Edits to a minibinder against GreA

The target is transcription elongation factor GreA from Actinomycetes.

Target sequence: MTVSDTKVTWLTQEAYDRLKSELDELIENRPVIAAKINDSREEGDLKENGGYHAAREEQGQQEARIRHLQELLRTAKVGEAPTNSGVAEPGMVLTVRYDGDDDEETFLLATREEGGQGPMEVYSPDSPLGKALLGAREGESREYSLPNGKTQKVTLVKAVPYSG

Starting binder: SSPRDRQLAERAELMESIFAELAARFPGFRRTEEYRARFQQLRAGGDKRALRRFLRRMFLGDLDELILRAQ

Backbone model:
Amino acid sequence: MTVSDTKVTWLTQEAYDRLKSELDELIENRPVIAAKINDSREEGDLKENGGYHAAREEQGQQEARIRHLQELLRTAKVGEAPTNSGVAEPGMVLTVRYDGDDDEETFLLATREEGGQGPMEVYSPDSPLGKALLGAREGESREYSLPNGKTQKVTLVKAVPYSG
Amino acid sequence: SSPRDRQLAERAELMESIFAELAARFPGFRRTEEYRARFQQLRAGGDKRALRRFLRRMFLGDLDELILRAQ
Repeated sequence: MTVSDTKVTWLTQEAYDRLKSELDELIENRPVIAAKINDSREEGDLKENGGYHAAREEQGQQEARIRHLQELLRTAKVGEAPTNSGVAEPGMVLTVRYDGDDDEETFLLATREEGGQGPMEVYSPDSPLGKALLGAREGESREYSLPNGKTQKVTLVKAVPYSG
Repeated sequence: SSPRDRQLAERAELMESIFAELAARFPGFRRTEEYRARFQQLRAGGDKRALRRFLRRMFLGDLDELILRAQ
């Protein structure tokens, strides 16, 4: 395994704390879900027990979320955004202009979970947009492909560190 | 229709074809159906600005993440 094999996810401290609280709540809820499954089993015919099947589905969803959060929090880089203003990097708030559309958009370059609870839009560094913009300086234009092979041009207008 | 309206219609049709392909390839993946339902609600509602924003977000990042999770 190479040193650069693992994708690093940047989180603000606020996002980390929020996700950690969610993880703790989900783990504390495990006995509740287990009790629902057990109570449904004590009915007779499990094949026709809608309550049992619902409880098993809920358990599966909860356990998948727990695994996701554990991995995310284990591998996250937490702290202040980079100080390299004017360059698109993870943790920066970017303002861009899409060619053919005069509107500007401002977003945080990070994964959805890192900033998805606030009003600001978030785009992942691993998305087509994020990949196209990484390393761009203010004023620079980049392109990314739509699924039909056509391209969309985007211009980086501003890049500033996320401060909140 | 304006060039912006034609572009919007073209991208909406592309998104619909992609949702159909994902549903065929990954039947029962709930997240796909949630995005598709929201897309169809926005399309039926006629709010072009909201639909344009949804499609932009999908094509700028969310679609790749959705596909990755479906695999």

All structures and effects on binding are computed estimates, and none has been tested experimentally.

1. Problem: Is changing the binder's arginine 56 to histidine good or bad for binding? Solution: Bad, by prediction. On helix 3, Arg56 rests against target Tyr98 and forms a salt bridge with target Asp101, whereas the mutant has no reliable bound position. Histidine, shorter and mostly neutral, probably cannot serve this acidic patch. The start remains the best design so far.

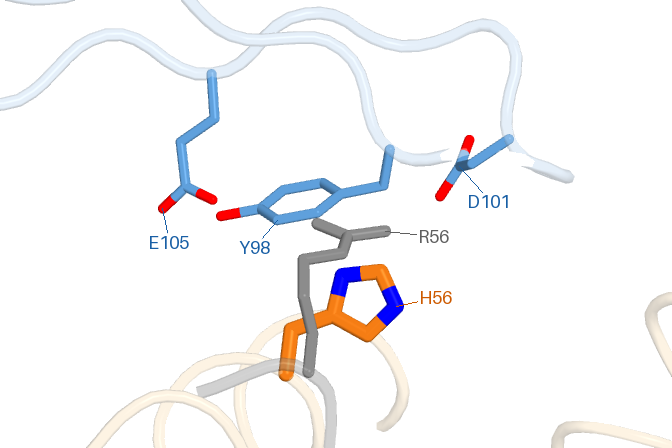
Arginine 56 to histidine, with the old side chain gray, the new one orange, and target Tyr98, Asp101 and Glu105 blue. Throughout, dashed lines are the polar contacts of just the one model drawn; the discussion ignores those that don't recur across predictions.

2. Problem: In which direction do leucine 14 to tyrosine and arginine 57 to isoleucine shift affinity? Solution: Likely downward, so neither is kept. Leu14 on helix 1 touches target Asn148, while Arg57 on helix 3 lies against target Tyr123 and pairs with target Glu121. The mutant cannot be placed confidently. Either added bulk or lost charge could be responsible.

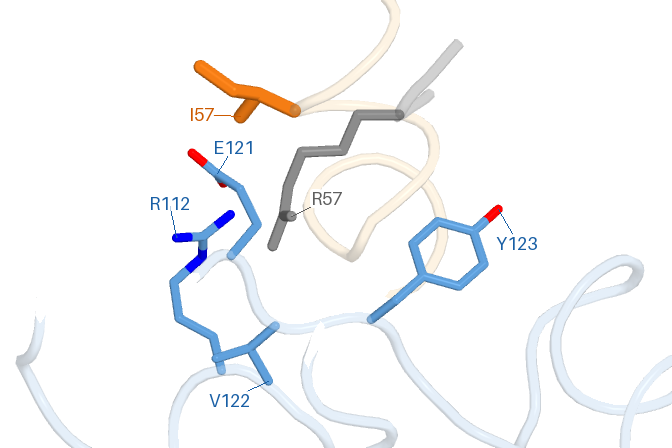
Arginine 57 to isoleucine, beside target Arg112, Glu121, Val122 and Tyr123.

3. Problem: Were the binder to carry aspartate 62 to arginine, how would it compare with the best design so far? Solution: Likely on par, and the edit is dropped. This helix 4 position switches its salt bridge from target Arg112 to Glu121. The binder shifts, gaining contacts with target Glu105 but losing its bridges to Asp101, changes that may cancel.

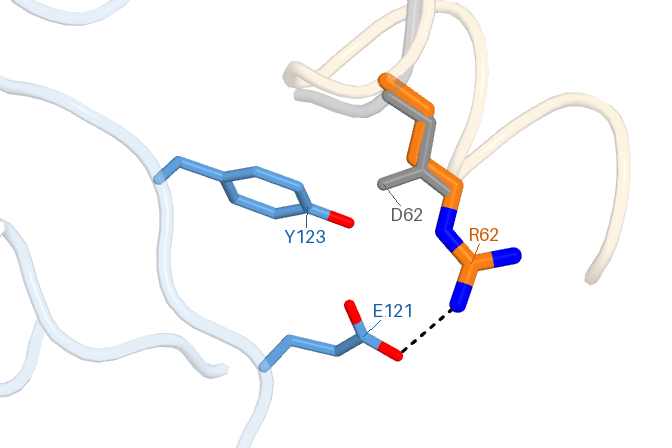
Aspartate 62 to arginine near target Glu121 and Tyr123, with the old binder overlaid on the new pose.

4. Problem: Does phenylalanine 59 to tryptophan improve, impair or maintain binding? Solution: It likely maintains it, and Phe59 stays. Both rings reach from helix 3 to target Leu146 and Pro147. Tryptophan also touches target Pro128 and hydrogen bonds to the backbone of target Ser145, but binder Ile18 loses contact with Pro147, perhaps offsetting the gain.

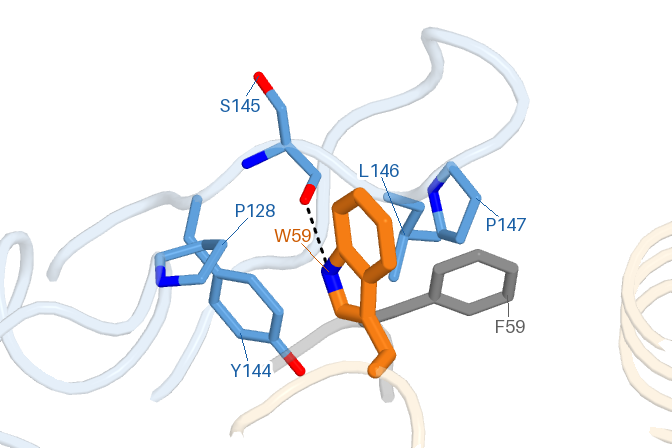
Phenylalanine 59 to tryptophan, among target Pro128, Ser145, Leu146 and Pro147.

5. Problem: Would tyrosine 35 to glutamate with arginine 69 to histidine make binding worse or better? Solution: Worse, as modelled, and both are discarded. Neither Tyr35 on helix 2 nor Arg69 on helix 4 touches the target steadily, yet the mutant finds no dependable placement. The contacts do not explain this.

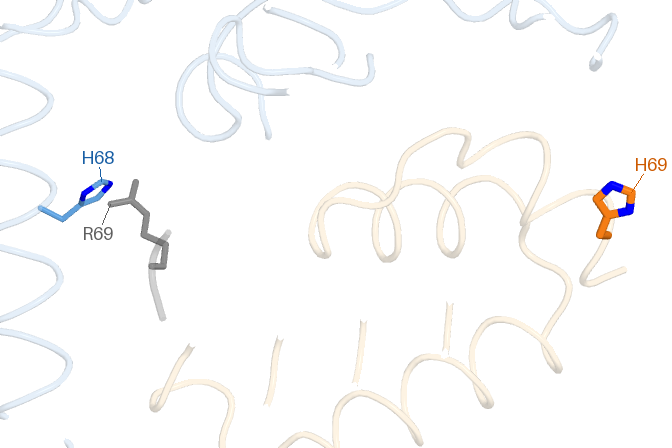
Arginine 69 to histidine near target His68, with the mutant overlaid on the earlier pose.

6. Problem: If arginine 30 to glutamine and aspartate 62 to tryptophan were made, would binding suffer? Solution: No, it is expected to hold steady, and neither is adopted. Position 30 on helix 2 has no lasting contact either way. Trp62 trades the bridge to target Arg112 for a hydrogen bond to Glu121 and packing against Tyr123. As the binder shifts, its Arg57 leaves target Tyr123 for Glu105 and its Phe59 leaves target Pro147, apparently an even exchange.

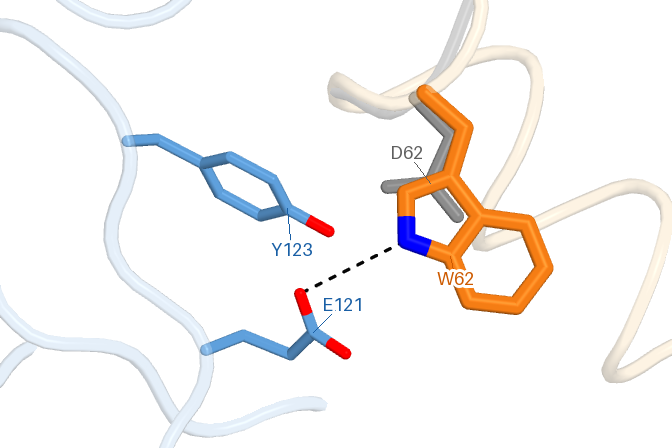
Aspartate 62 to tryptophan near target Glu121 and Tyr123, with the old binder overlaid on the new pose.

7. Problem: Are arginine 56 to tyrosine and arginine 69 to histidine good or bad for binding? Solution: The prediction is bad, so both are dropped. No convincing complex forms in the model. Tyrosine cannot replace the salt bridge from Arg56 to target Asp101, a plausible cause, though His69 may contribute.

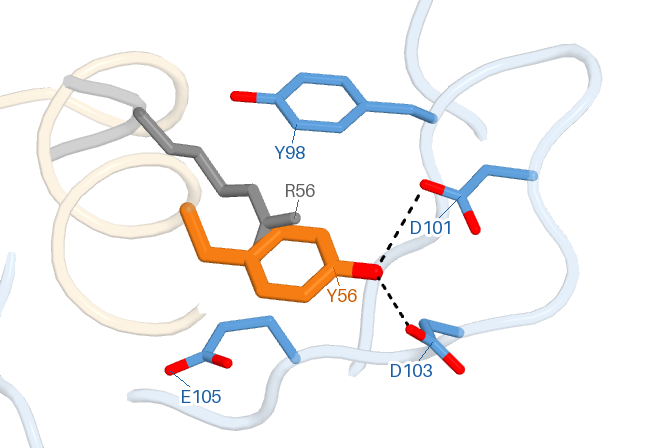
Arginine 56 to tyrosine, facing target Tyr98, Asp101, Asp103 and Glu105.

8. Problem: Which way do alanine 24 to glutamate and aspartate 64 to phenylalanine move affinity? Solution: Upward; predicted affinity rises greatly, making this the best design so far. Asp64 on helix 4 only grazes target Pro128, and neither Phe64 nor Glu24 on helix 1 makes a steady contact. Binder Asp62 gains a hydrogen bond to target Ser124, while binder Leu60 leaves target Tyr123. These contacts do not explain so large a gain.

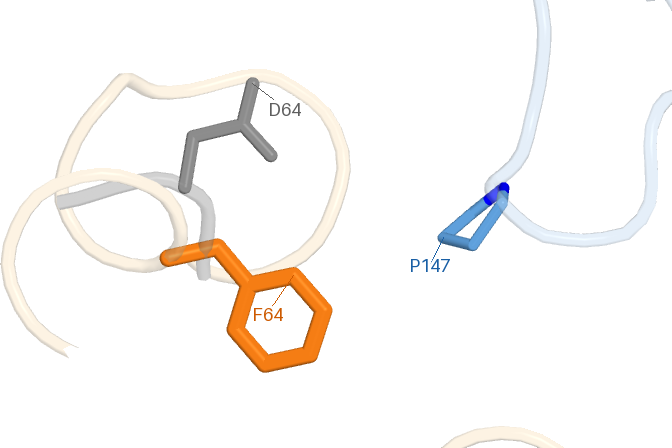
Aspartate 64 to phenylalanine and target Pro147, with the old binder overlaid on the new pose.

9. Problem: With arginine 57 to valine and arginine 69 to phenylalanine, how would the binder fare against the best design so far? Solution: Likely far worse, and neither is kept. Arg57 packs and forms a salt bridge with target Glu121, while Arg69 has no steady partner. The mutant's placement is uncertain. Losing that bridge is a reasonable suspect, but the edits are not separated.

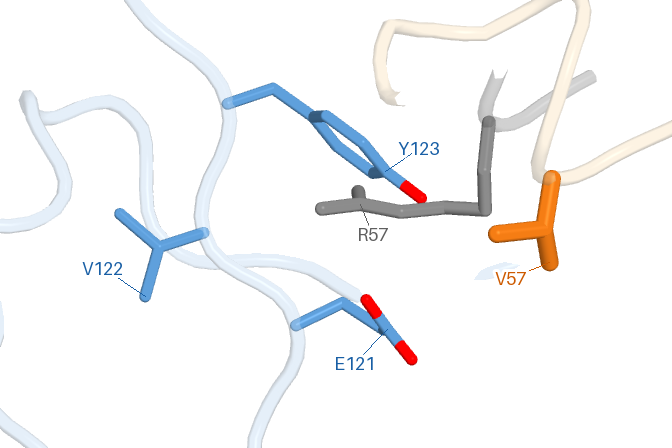
Arginine 57 to valine, beside target Glu121, Val122 and Tyr123.

10. Problem: Does returning glutamate 24 to alanine improve, impair or maintain binding? Solution: It likely improves it, giving the new best design so far. Position 24 still has no steady partner, so its effect appears indirect. Binder Phe64 now settles against target Asp126 and Ser127, although links to target Asp103 and Ser124 disappear and binder Arg69 approaches the similarly charged target Arg112. Phe64 is now the only difference from the start, so it accounts for the overall gain, possibly by covering this loop without placing a negative charge near Asp126.

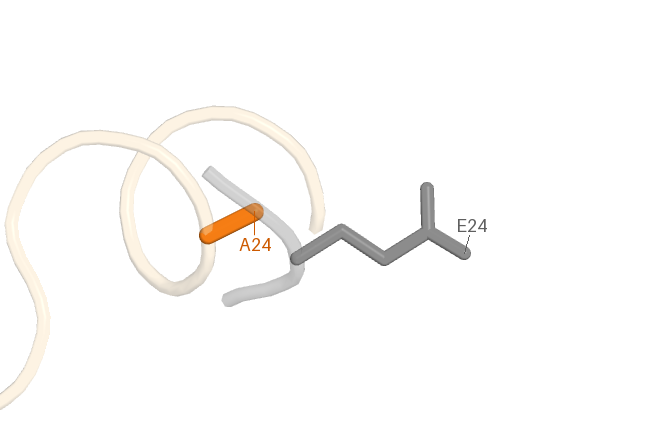
Glutamate 24 to alanine, with no target residue close enough to draw.

11. Problem: Would arginine 11 to valine with arginine 56 to asparagine make binding worse or better? Solution: Far worse, by prediction, and both arginines stay. Arg11 on helix 1 hydrogen bonds to target Gln152, and Arg56 here bridges target Asp101 and Asp103. The mutant lacks a trustworthy pose, perhaps because short, neutral replacements cannot sustain those links.

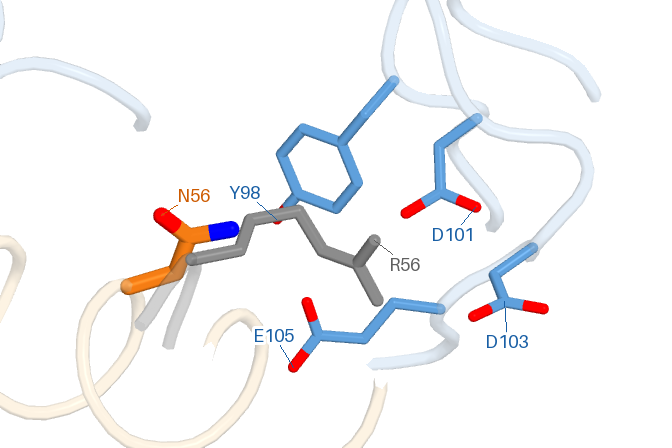
Arginine 56 to asparagine, facing target Tyr98, Asp101, Asp103 and Glu105.

12. Problem: If leucine 14 to valine and arginine 56 to valine were made, would binding suffer? Solution: Yes, predicted binding suffers badly, and both are discarded. The model cannot settle on a complex. Valine may fall short of target Pro147 and Asn148, which Leu14 touches, and at position 56 it offers the target's aspartates no charge.

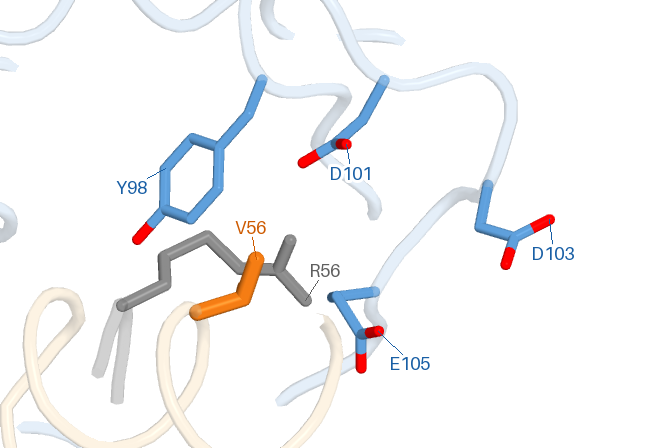
Arginine 56 to valine, facing target Tyr98, Asp101, Asp103 and Glu105.

13. Problem: Are leucine 14 to lysine and glycine 61 to tyrosine good or bad for binding? Solution: Very bad, as computed, so neither is retained. Gly61, in a binder loop, skims target Tyr123, Ser127 and Pro128, and the mutant has no reliable placement. A ring could crowd this spot or strain the loop, while lysine puts charge where Leu14 provides nonpolar packing.

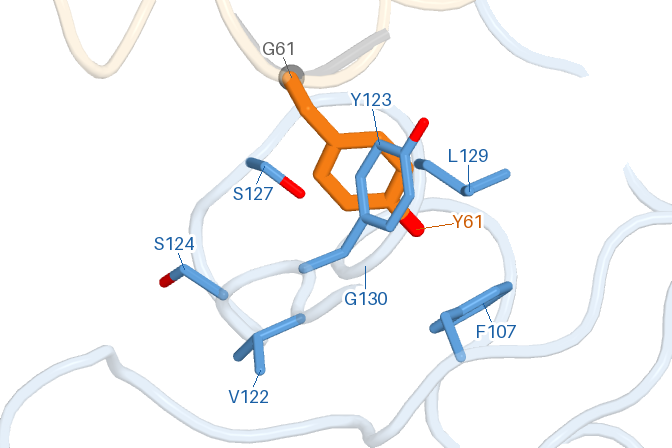
Glycine 61 to tyrosine near target Tyr123, Ser124, Ser127 and Leu129, with the mutant overlaid on the earlier pose.

14. Problem: In which direction do glutamate 10 to aspartate and arginine 69 to methionine shift affinity? Solution: Neither; affinity is likely unchanged, and both are dropped. On helix 1, the shorter Asp10 loses the salt bridge to target Lys150, and binder Arg4 parts from target Asp101. Met69 removes a positive charge near target Arg112, which binder Asp62 and Glu65 now engage. Losses and gains may balance.

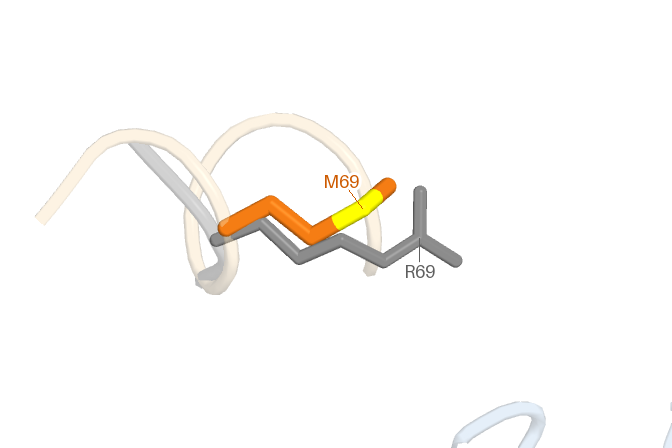
Arginine 69 to methionine, with the old binder overlaid on the new pose and no target residue close enough to draw.

15. Problem: Were the binder to carry arginine 56 to histidine and phenylalanine 59 to tyrosine, how would it fare? Solution: Likely far worse than the best design so far, which stands. No bound position is convincing. Histidine probably forfeits the bridges to target Asp101 and Asp103 and is already unfavorable alone, so the effect of adding a hydroxyl near target Leu146 and Pro147 remains unclear.

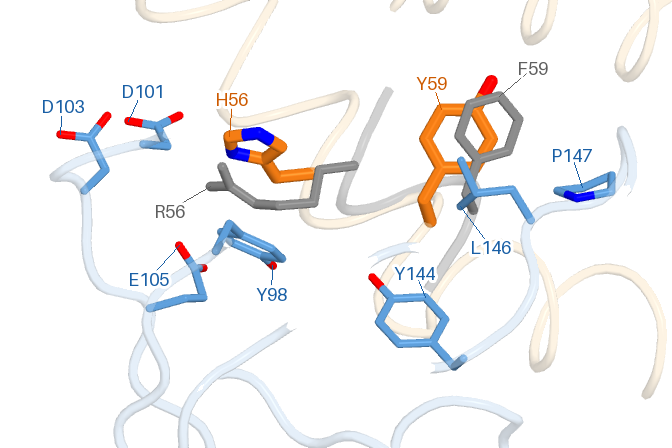
Arginine 56 to histidine and phenylalanine 59 to tyrosine, near target Tyr98, Asp101, Asp103, Leu146 and Pro147.

16. Problem: Do leucine 60 to alanine and arginine 69 to aspartate improve, impair or maintain binding? Solution: They likely improve it, and both are carried forward. On helix 3, Ala60 gives up target Tyr98 and Tyr144 but still touches Tyr123 and Leu129, keeping the backbone hydrogen bond to Leu129. Binder Arg11 gains contact with target Leu146. Asp69 has no steady partner but removes the like charge near target Arg112. Reduced repulsion or an easier fit could explain the gain; neither edit is isolated.

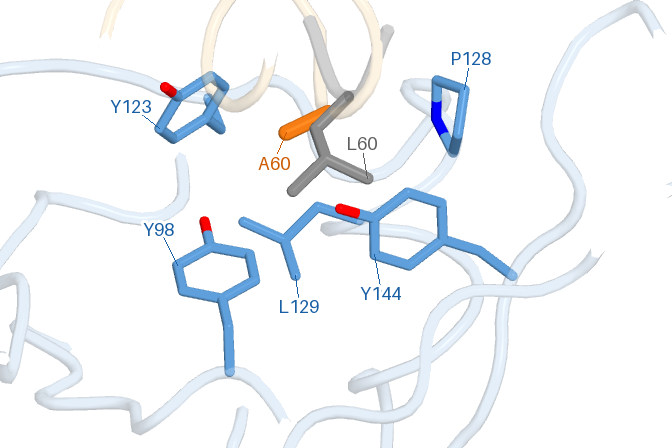
Leucine 60 to alanine, among target Tyr98, Tyr123, Pro128, Leu129 and Tyr144.

17. Problem: If arginine 4 to histidine and arginine 49 to methionine were made, would binding suffer? Solution: No, it likely holds steady, and neither is adopted. On helix 1, Arg4 only brushes target Gly100 and Asp101, whereas His4 rests against Gly100. On helix 3, Met49 loses the bridge to target Asp103, but binder Arg56 takes it over, which may compensate. Binder Arg57 also stops packing against target Glu121.

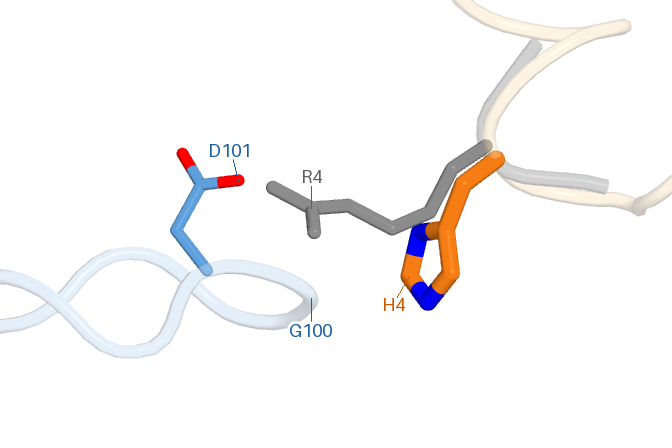
Arginine 4 to histidine, beside target Gly100 and Asp101.

The best design overall is mutant 16, predicted to bind far better than the start. It carries leucine 60 to alanine, aspartate 64 to phenylalanine and arginine 69 to aspartate.

Final sequence: SSPRDRQLAERAELMESIFAELAARFPGFRRTEEYRARFQQLRAGGDKRALRRFLRRMFAGDLFELILDAQ

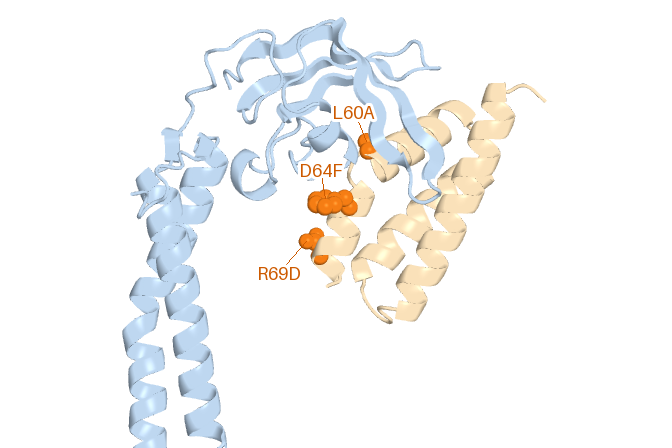
The final complex, with the target pale blue, the binder pale orange and side chains that differ from the start as orange spheres.

Against this target, the predictions favor long, positive side chains on helix 3: Arg56 for target Tyr98 and the acidic patch around Asp101, and Arg57 for target Glu121. They also favor an aromatic ring at binder position 59 against target Leu146 and Pro147, and phenylalanine at 64 over target Asp126, Ser127 and Pro128. Alanine suffices at 60, where the backbone bonds to target Leu129, at least alongside aspartate at 69. On helix 1, Glu10, Arg11, Leu14 and Ile18 complete the modelled interface, meeting target Lys150, Gln152, Asn148 and Pro147 respectively. Binder position 62 tolerates very different side chains.

The predictions argue most clearly against replacing Arg56. With less certainty, since these edits come in pairs, they also disfavor a branched nonpolar residue at 57, replacing Leu14, adding bulk at Gly61, and keeping a positive charge at 69 near target Arg112.